Nanobody substitutions against a Dothideomycetes SET domain-containing protein

The site on this fungal SET domain-containing protein posed a mixed chemical problem. Aromatic and aliphatic side chains lay among charged groups and loop backbone, so a binder had to cover greasy surface without leaving polar atoms unpartnered. All structures and binding outcomes here were predicted from models of the interface, and none was measured.

Target sequence: MSPQFVSPEGSASPVSQGSSISKPTKFDVSHILRVEILPGDFASRAVSKVTLPAGALFTPIKGITPATPSYLTVQTGPTSHISLNSDLQYINHSCRPTVEFDMAKNEIRVARDLKGGLKEGDELSFFYPSSEWNMDQPFQCRCKDVQCLGSIQGAKYLGENDMKRFWFNDHILKMKERGC

The starting binder was a 126-residue nanobody: QVQLVESGGGLVQAGGSLRLSCAVSGRIDGIRSMGWFRQAPGKEREFVAGIGWNSGTTYVADSAKGRFTISRDNAKNSVYLQMDSLKPEDTALYYCAAKAQFPGKGSSHIGGKIYWGQGTQVTVSS

Numbering ran sequentially along each chain, not by an antibody scheme. Substitutions were always in the binder. Each mutant was built on and compared with the reference, meaning the best design up to that point.

The first mutant combined S33R and G35S in CDR1 with S108A in CDR3. S33 had hydrogen-bonded to the backbone of target F42, G35 had grazed that residue, and S108 had lightly touched target L38, A43, N92 and E123. With these substitutions, predicted affinity fell sharply. No reliable complex emerged. Crowding around target F42 was plausible, but no single change could be blamed.

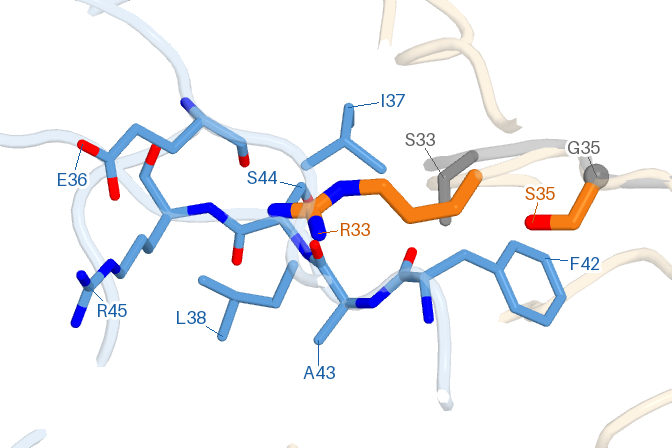
S33R and G35S overlaid on the earlier pose near target I37, F42 and A43, with old side chains gray, new ones orange and target residues blue. Only one of the repeated predictions is pictured each time, with dashes for its possible hydrogen bonds; the text counts only contacts that most of the models share.

G50N changed a CDR2 glycine that skimmed target I37, and I110W a CDR3 side chain resting on target F139. The variant was predicted to be far less able to bind. Its placement was uncertain, and either added bulk might have been hard to accommodate.

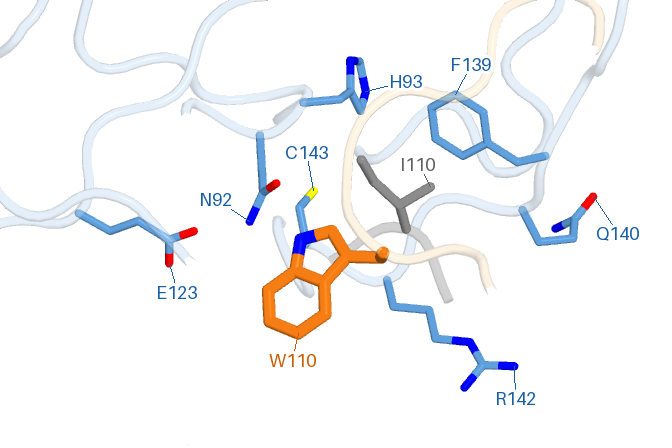
I110W overlaid on the earlier pose near target H93, F139 and R142.

G106I gave a branched side chain to a CDR3 position in faint contact with target N92. Introducing it left predicted affinity about the same. The binder shifted and the backbone of I106 hydrogen-bonded to target Y128, with no evident net benefit.

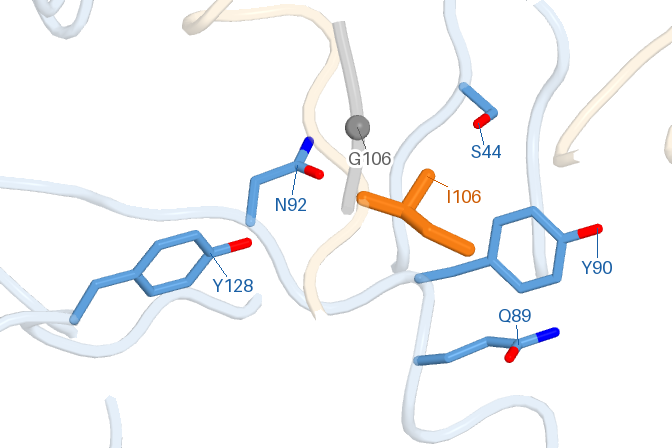
G106I with target Y90, N92 and Y128.

F102P and H109G came together in CDR3. F102 had lain against target Q137, while H109 had made a backbone-to-backbone hydrogen bond with target R142 and touched C143. Predicted affinity went up, and this mutant became the reference. Both new residues made only light contact, but the binder moved and its R27 gained a hydrogen bond and packing with target Y71. A stiffening proline and a flexible glycine may have helped by reshaping the loop.

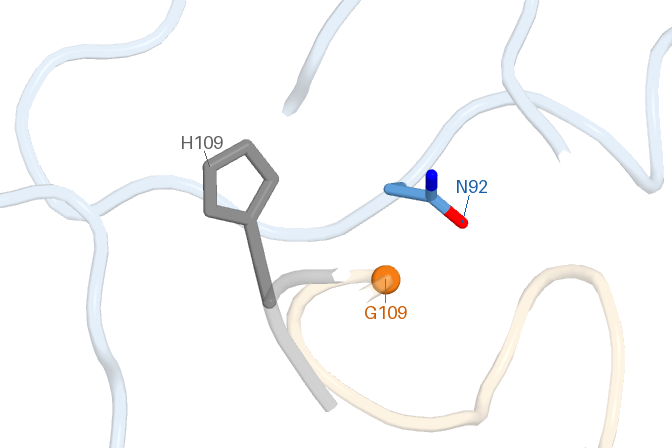
H109G near target N92, with the old binder overlaid on the new pose.

D29W replaced a CDR1 residue lying against target L72, and P103D a CDR3 residue brushing target Y71 and L72. The model suggested the binder would hold on much as before. In a shifted pose, W29 met target Y71 through packing and a backbone hydrogen bond, while D103 stayed peripheral. Binder R27 lost its hold on the same tyrosine, so the changes may have canceled.

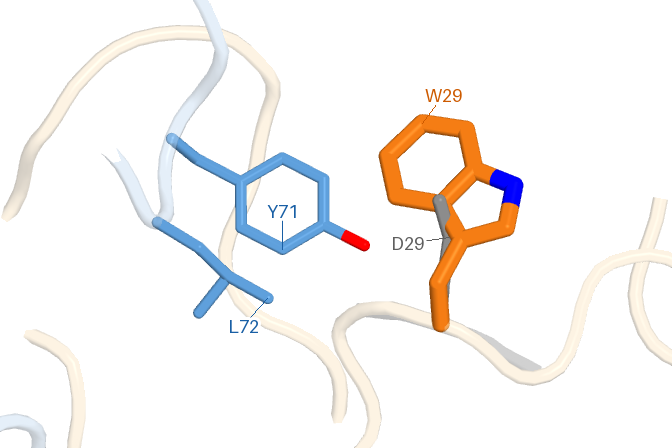
D29W with target Y71 and L72.

T57Y and K105Y introduced tyrosines. In CDR2, T57 had touched target V35 and hydrogen-bonded to its backbone; in CDR3, K105 had formed a salt bridge with target E132. With this pair, modeled affinity fell. The binder repositioned, setting Y57 against target R34 and V35, and Y105 against target L72 and V74. The new packing, and a backbone hydrogen bond from binder W53 to target Y90, apparently did not repay the lost polar contacts.

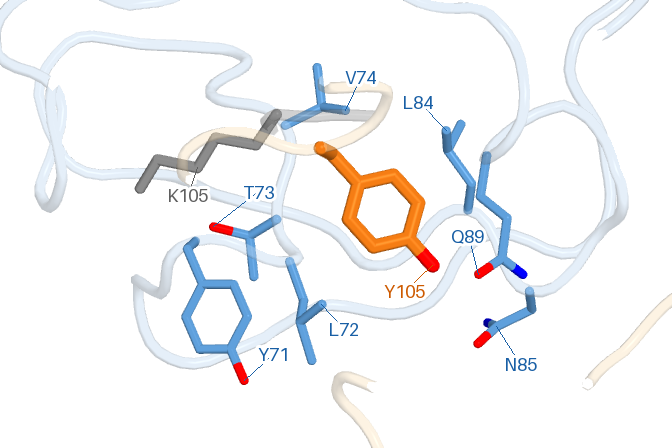
K105Y with target L72, V74 and L84.

Next came T57A, S107G and S108T. T57 again started against target V35, S107 against target F139, and S108 loosely among target N92, H93 and F139. The variant was predicted to be better able to bind and became the reference. A57 kept the V35 contact, G107 touched little, and T108 settled on target H93 and F139, perhaps helped by its extra methyl. As the pose moved, binder K105 gained a hydrogen bond to the target T73 backbone, while binder R27 and D29 let go of target Y71 and L72. The credit could not be divided.

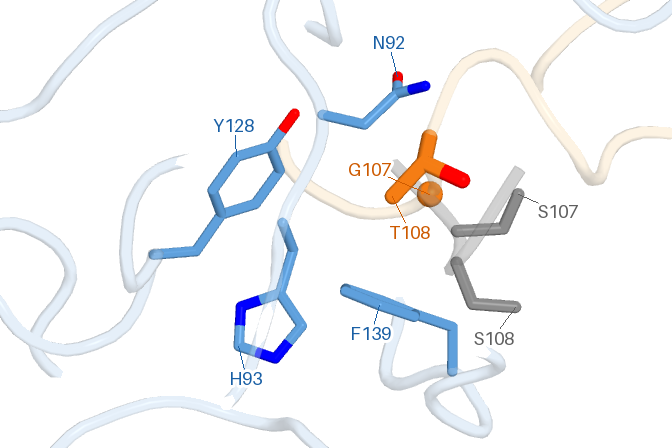
S108T and S107G near target H93, Y128 and F139, with the old binder overlaid on the new pose.

K99R altered a CDR3 lysine that formed a salt bridge with target D41, hydrogen-bonded to its backbone and lay against target F42 and A43. Introducing arginine raised predicted affinity, and it was carried forward. R99 kept the backbone bond and the F42 and A43 packing, though this model lacked the salt bridge. The flat guanidinium group may have fitted better, but the contacts did not explain the gain.

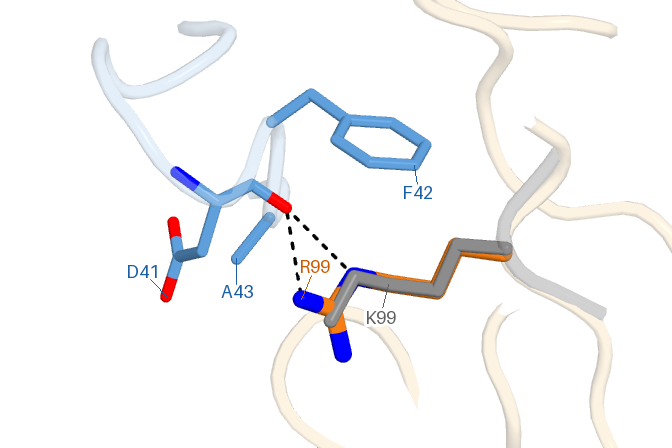
K99R with target D41, F42 and A43.

K105I replaced a lysine that now lay among target S70, Y128, E132 and M135, hydrogen-bonded to the target T73 backbone, and paired its own backbone with target D136 and Q137. Predicted affinity went down. I105 moved to target V74, L84 and F126, and the shifted binder lost contacts with target Y71, Y90 and Q137. As with tyrosine, greasy packing seemed a poor exchange for a long side chain with a charged tip.

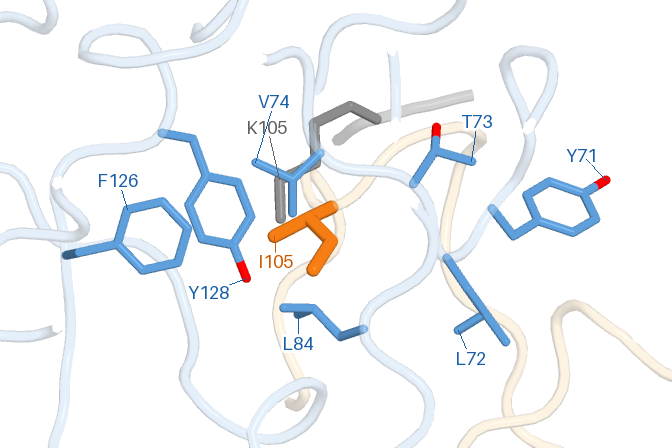
K105I near target V74, L84 and F126, with the old binder overlaid on the new pose.

G35V enlarged the glycine at the edge of target F42. With it, the binder was expected to bind far less avidly. No dependable pose was found. Because this substitution stood alone, it suggested that position 35 had little room for a side chain.

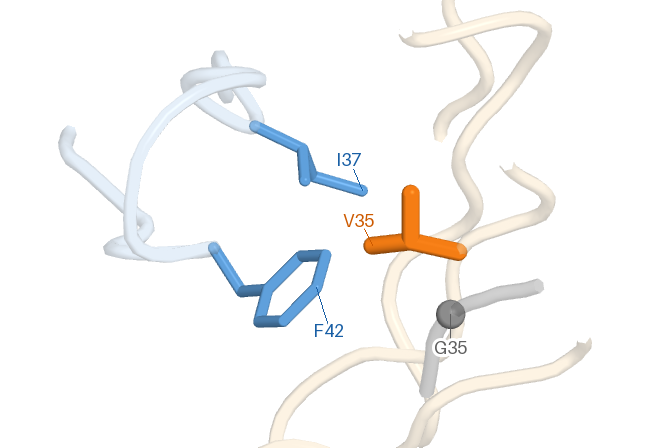
G35V with target I37 and F42.

I31R, A97D and G104E each added a charge. I31 in CDR1 and G104 in CDR3 had hydrogen-bonded to target Y71 through their backbones, and A97 in CDR3 had touched target F42. With all three, predicted affinity dropped steeply. The complex could not be modeled with confidence. Burying aspartate against a phenyl ring was one possible cost.

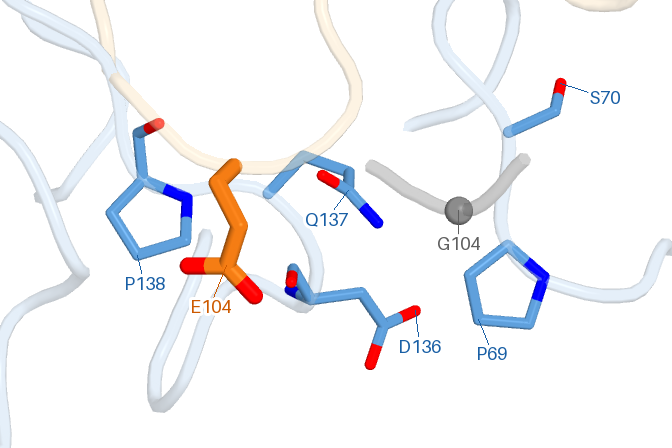
G104E overlaid on the earlier pose near target P69, S70, D136 and Q137.

R32M, S55R and R99L followed. In CDR1, R32 had hydrogen-bonded to target S44 and the Q89 backbone, beside Y71 and Y90. In CDR2, S55 had touched target V35 and made a backbone hydrogen bond to Y90, while binder R99 had engaged target D41, F42 and A43. The variant was predicted to be much less able to bind. It gave no trustworthy pose. Leucine could not supply arginine's side-chain hydrogen bonds, though its share of the loss was unknown.

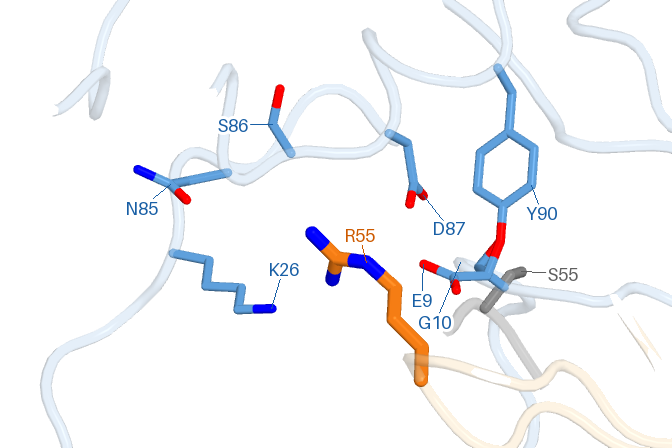
S55R with target S86, D87 and Y90.

R99F alone replaced the arginine at target D41, F42 and A43. Introducing it greatly lowered predicted affinity. Again no convincing complex formed. Despite the neighboring target phenylalanine, this position appeared to need a flexible, positively charged hydrogen-bond donor.

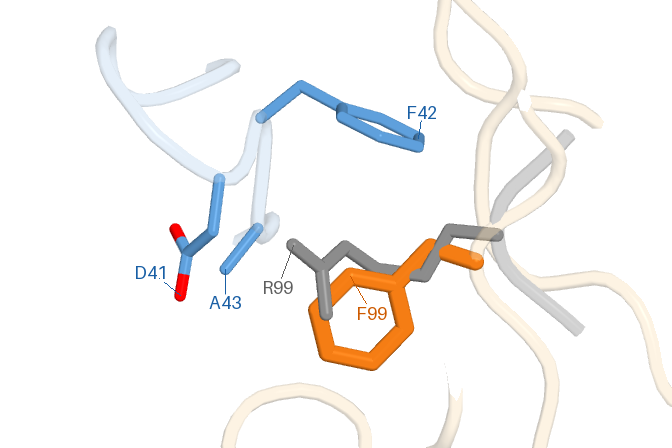
R99F with target D41, F42 and A43.

S33D, S55L and Q101V changed a residue in each CDR. S33 had bonded to the target F42 backbone, S55 had met target V35 and Y90, and Q101 had rested on target Y71. Predicted affinity went far down. D33 still touched target F42 but bonded to Y90 instead, L55 moved to target S86, and V101 stayed on target Y71. Binder F47 slid from target P39 and G40 to I37, and binder A57 left target V35, suggesting that the whole face had slipped.

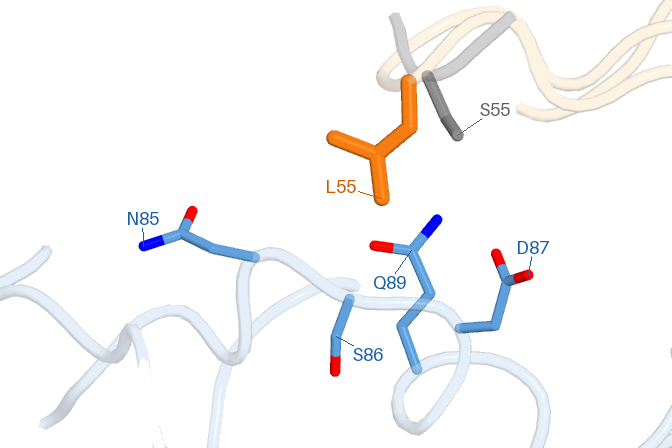
S55L near target S86, D87 and Q89, with the old binder overlaid on the new pose.

D29N neutralized an aspartate that by now only grazed target Y71. The binder was expected to bind about as before. N29 was equally marginal, so charge there seemed to matter little.

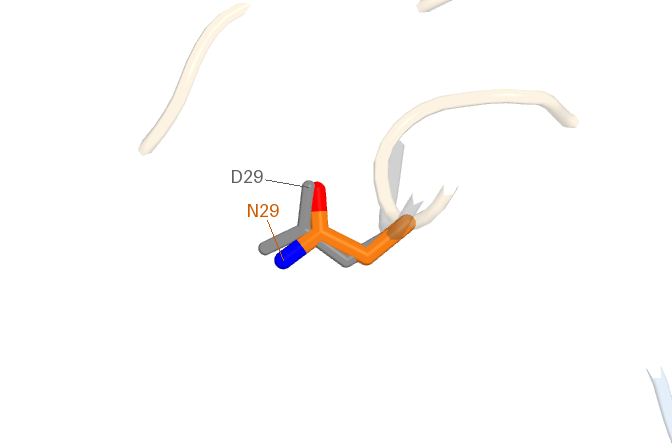
D29N, with no target residue close enough to be drawn.

R32G, P103R and G104Y were combined. R32 had contacted target S44, Y71, Q89 and Y90, while the backbones of P103 and G104 had bonded to target Q137 and Y71, respectively. With these substitutions, modeled affinity fell heavily. G32 bonded to target Y90, R103 reached target F139, and Y104 bonded to the target L72 backbone. Binder I31, Q101 and P102 lost their contacts with target Y71 and Q137, perhaps because the turn relied on its proline and glycine.

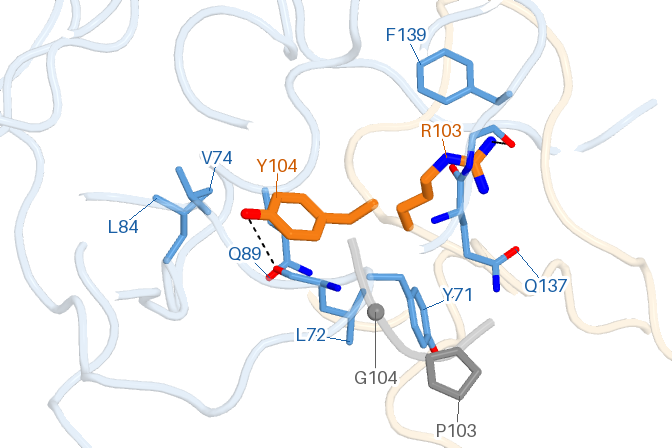
G104Y and P103R near target Y71, L72, Q137 and F139, with the old binder overlaid on the new pose.

R32D reversed the charge of the residue that hydrogen-bonded to target S44 and Q89 and lay against Y71 and Y90. The variant was predicted to be better able to bind and became the reference. D32 kept only the Y71 packing. In the adjusted pose, binder T108 exchanged a hydrogen bond to target N92 for one to the Y71 backbone, and binder R99 came near the like-charged target R142. The shorter side chain may have let the loops settle around Y71, although the contacts gave no clear explanation.

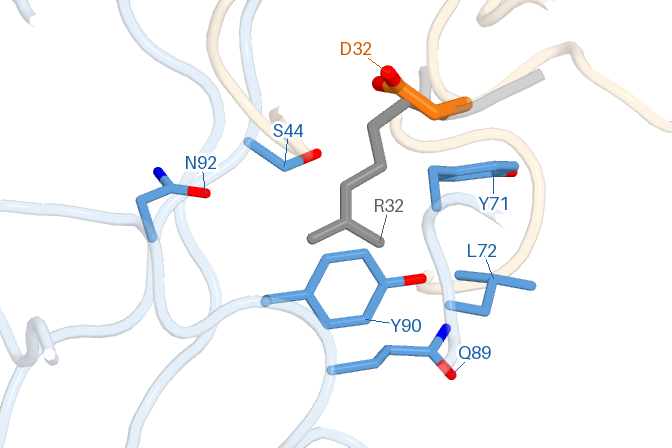
R32D with target S44, Y71, Q89 and Y90.

G30V, G35K and T108N changed CDR1 glycines skimming target Y71 and F42, respectively, and a threonine hydrogen-bonded to target Y71 and Y128. Introducing them sharply lowered predicted affinity. V30 still grazed target Y71, K35 target P39 and G40, and N108 target N92 and H93. Binder S33, F37 and A97 all lost target F42, consistent with lysine prying that region apart, though it was not tested alone.

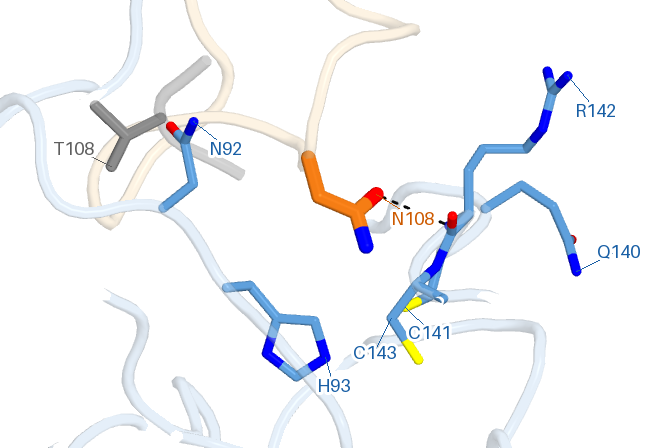
T108N near target N92, H93 and R142, with the old binder overlaid on the new pose.

The best design carried R32D, T57A, K99R, F102P, S107G, S108T and H109G. It had a confidently modeled interface and was predicted to bind far better than the start: QVQLVESGGGLVQAGGSLRLSCAVSGRIDGIDSMGWFRQAPGKEREFVAGIGWNSGATYVADSAKGRFTISRDNAKNSVYLQMDSLKPEDTALYYCAARAQPPGKGGTGIGGKIYWGQGTQVTVSS

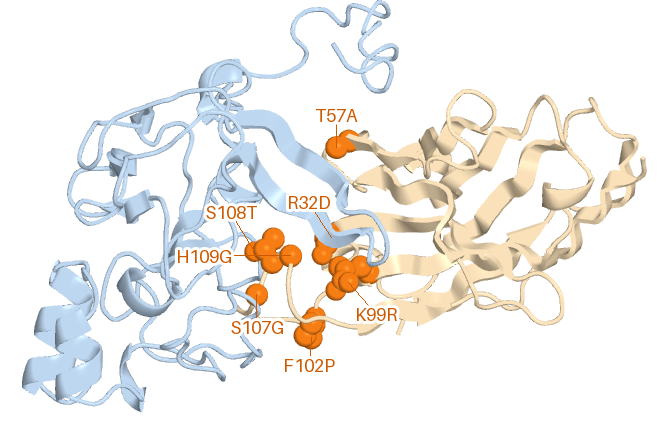
The final complex, with the target pale blue, the binder pale orange and side chains that differ from the start as orange spheres.

Overall, the predictions favored a snug, largely nonpolar pocket for target F42, formed by binder F37, A97 and I114, with S33 bonding to the target backbone and glycine at 35 leaving room. Beside it, a basic residue at binder 99, preferably arginine, served target D41. Binder F47 and Y59 covered the target stretch from I37 to G40, and small residues at binder 55 and 57 met target V35 and Y90.

Target Y71 was the other hub, held by binder I31, D32, Q101, G104 and T108, with aspartate favored over arginine at 32. The models also favored a proline- and glycine-rich CDR3 that set K105 among target T73, E132 and Q137, and I110 against target F139. They argued most clearly against bulk at binder 35 and hydrophobic replacements at 99 or 105. Larger residues at binder 33, 55 and 104 were also suspect, but had been tested only in combination.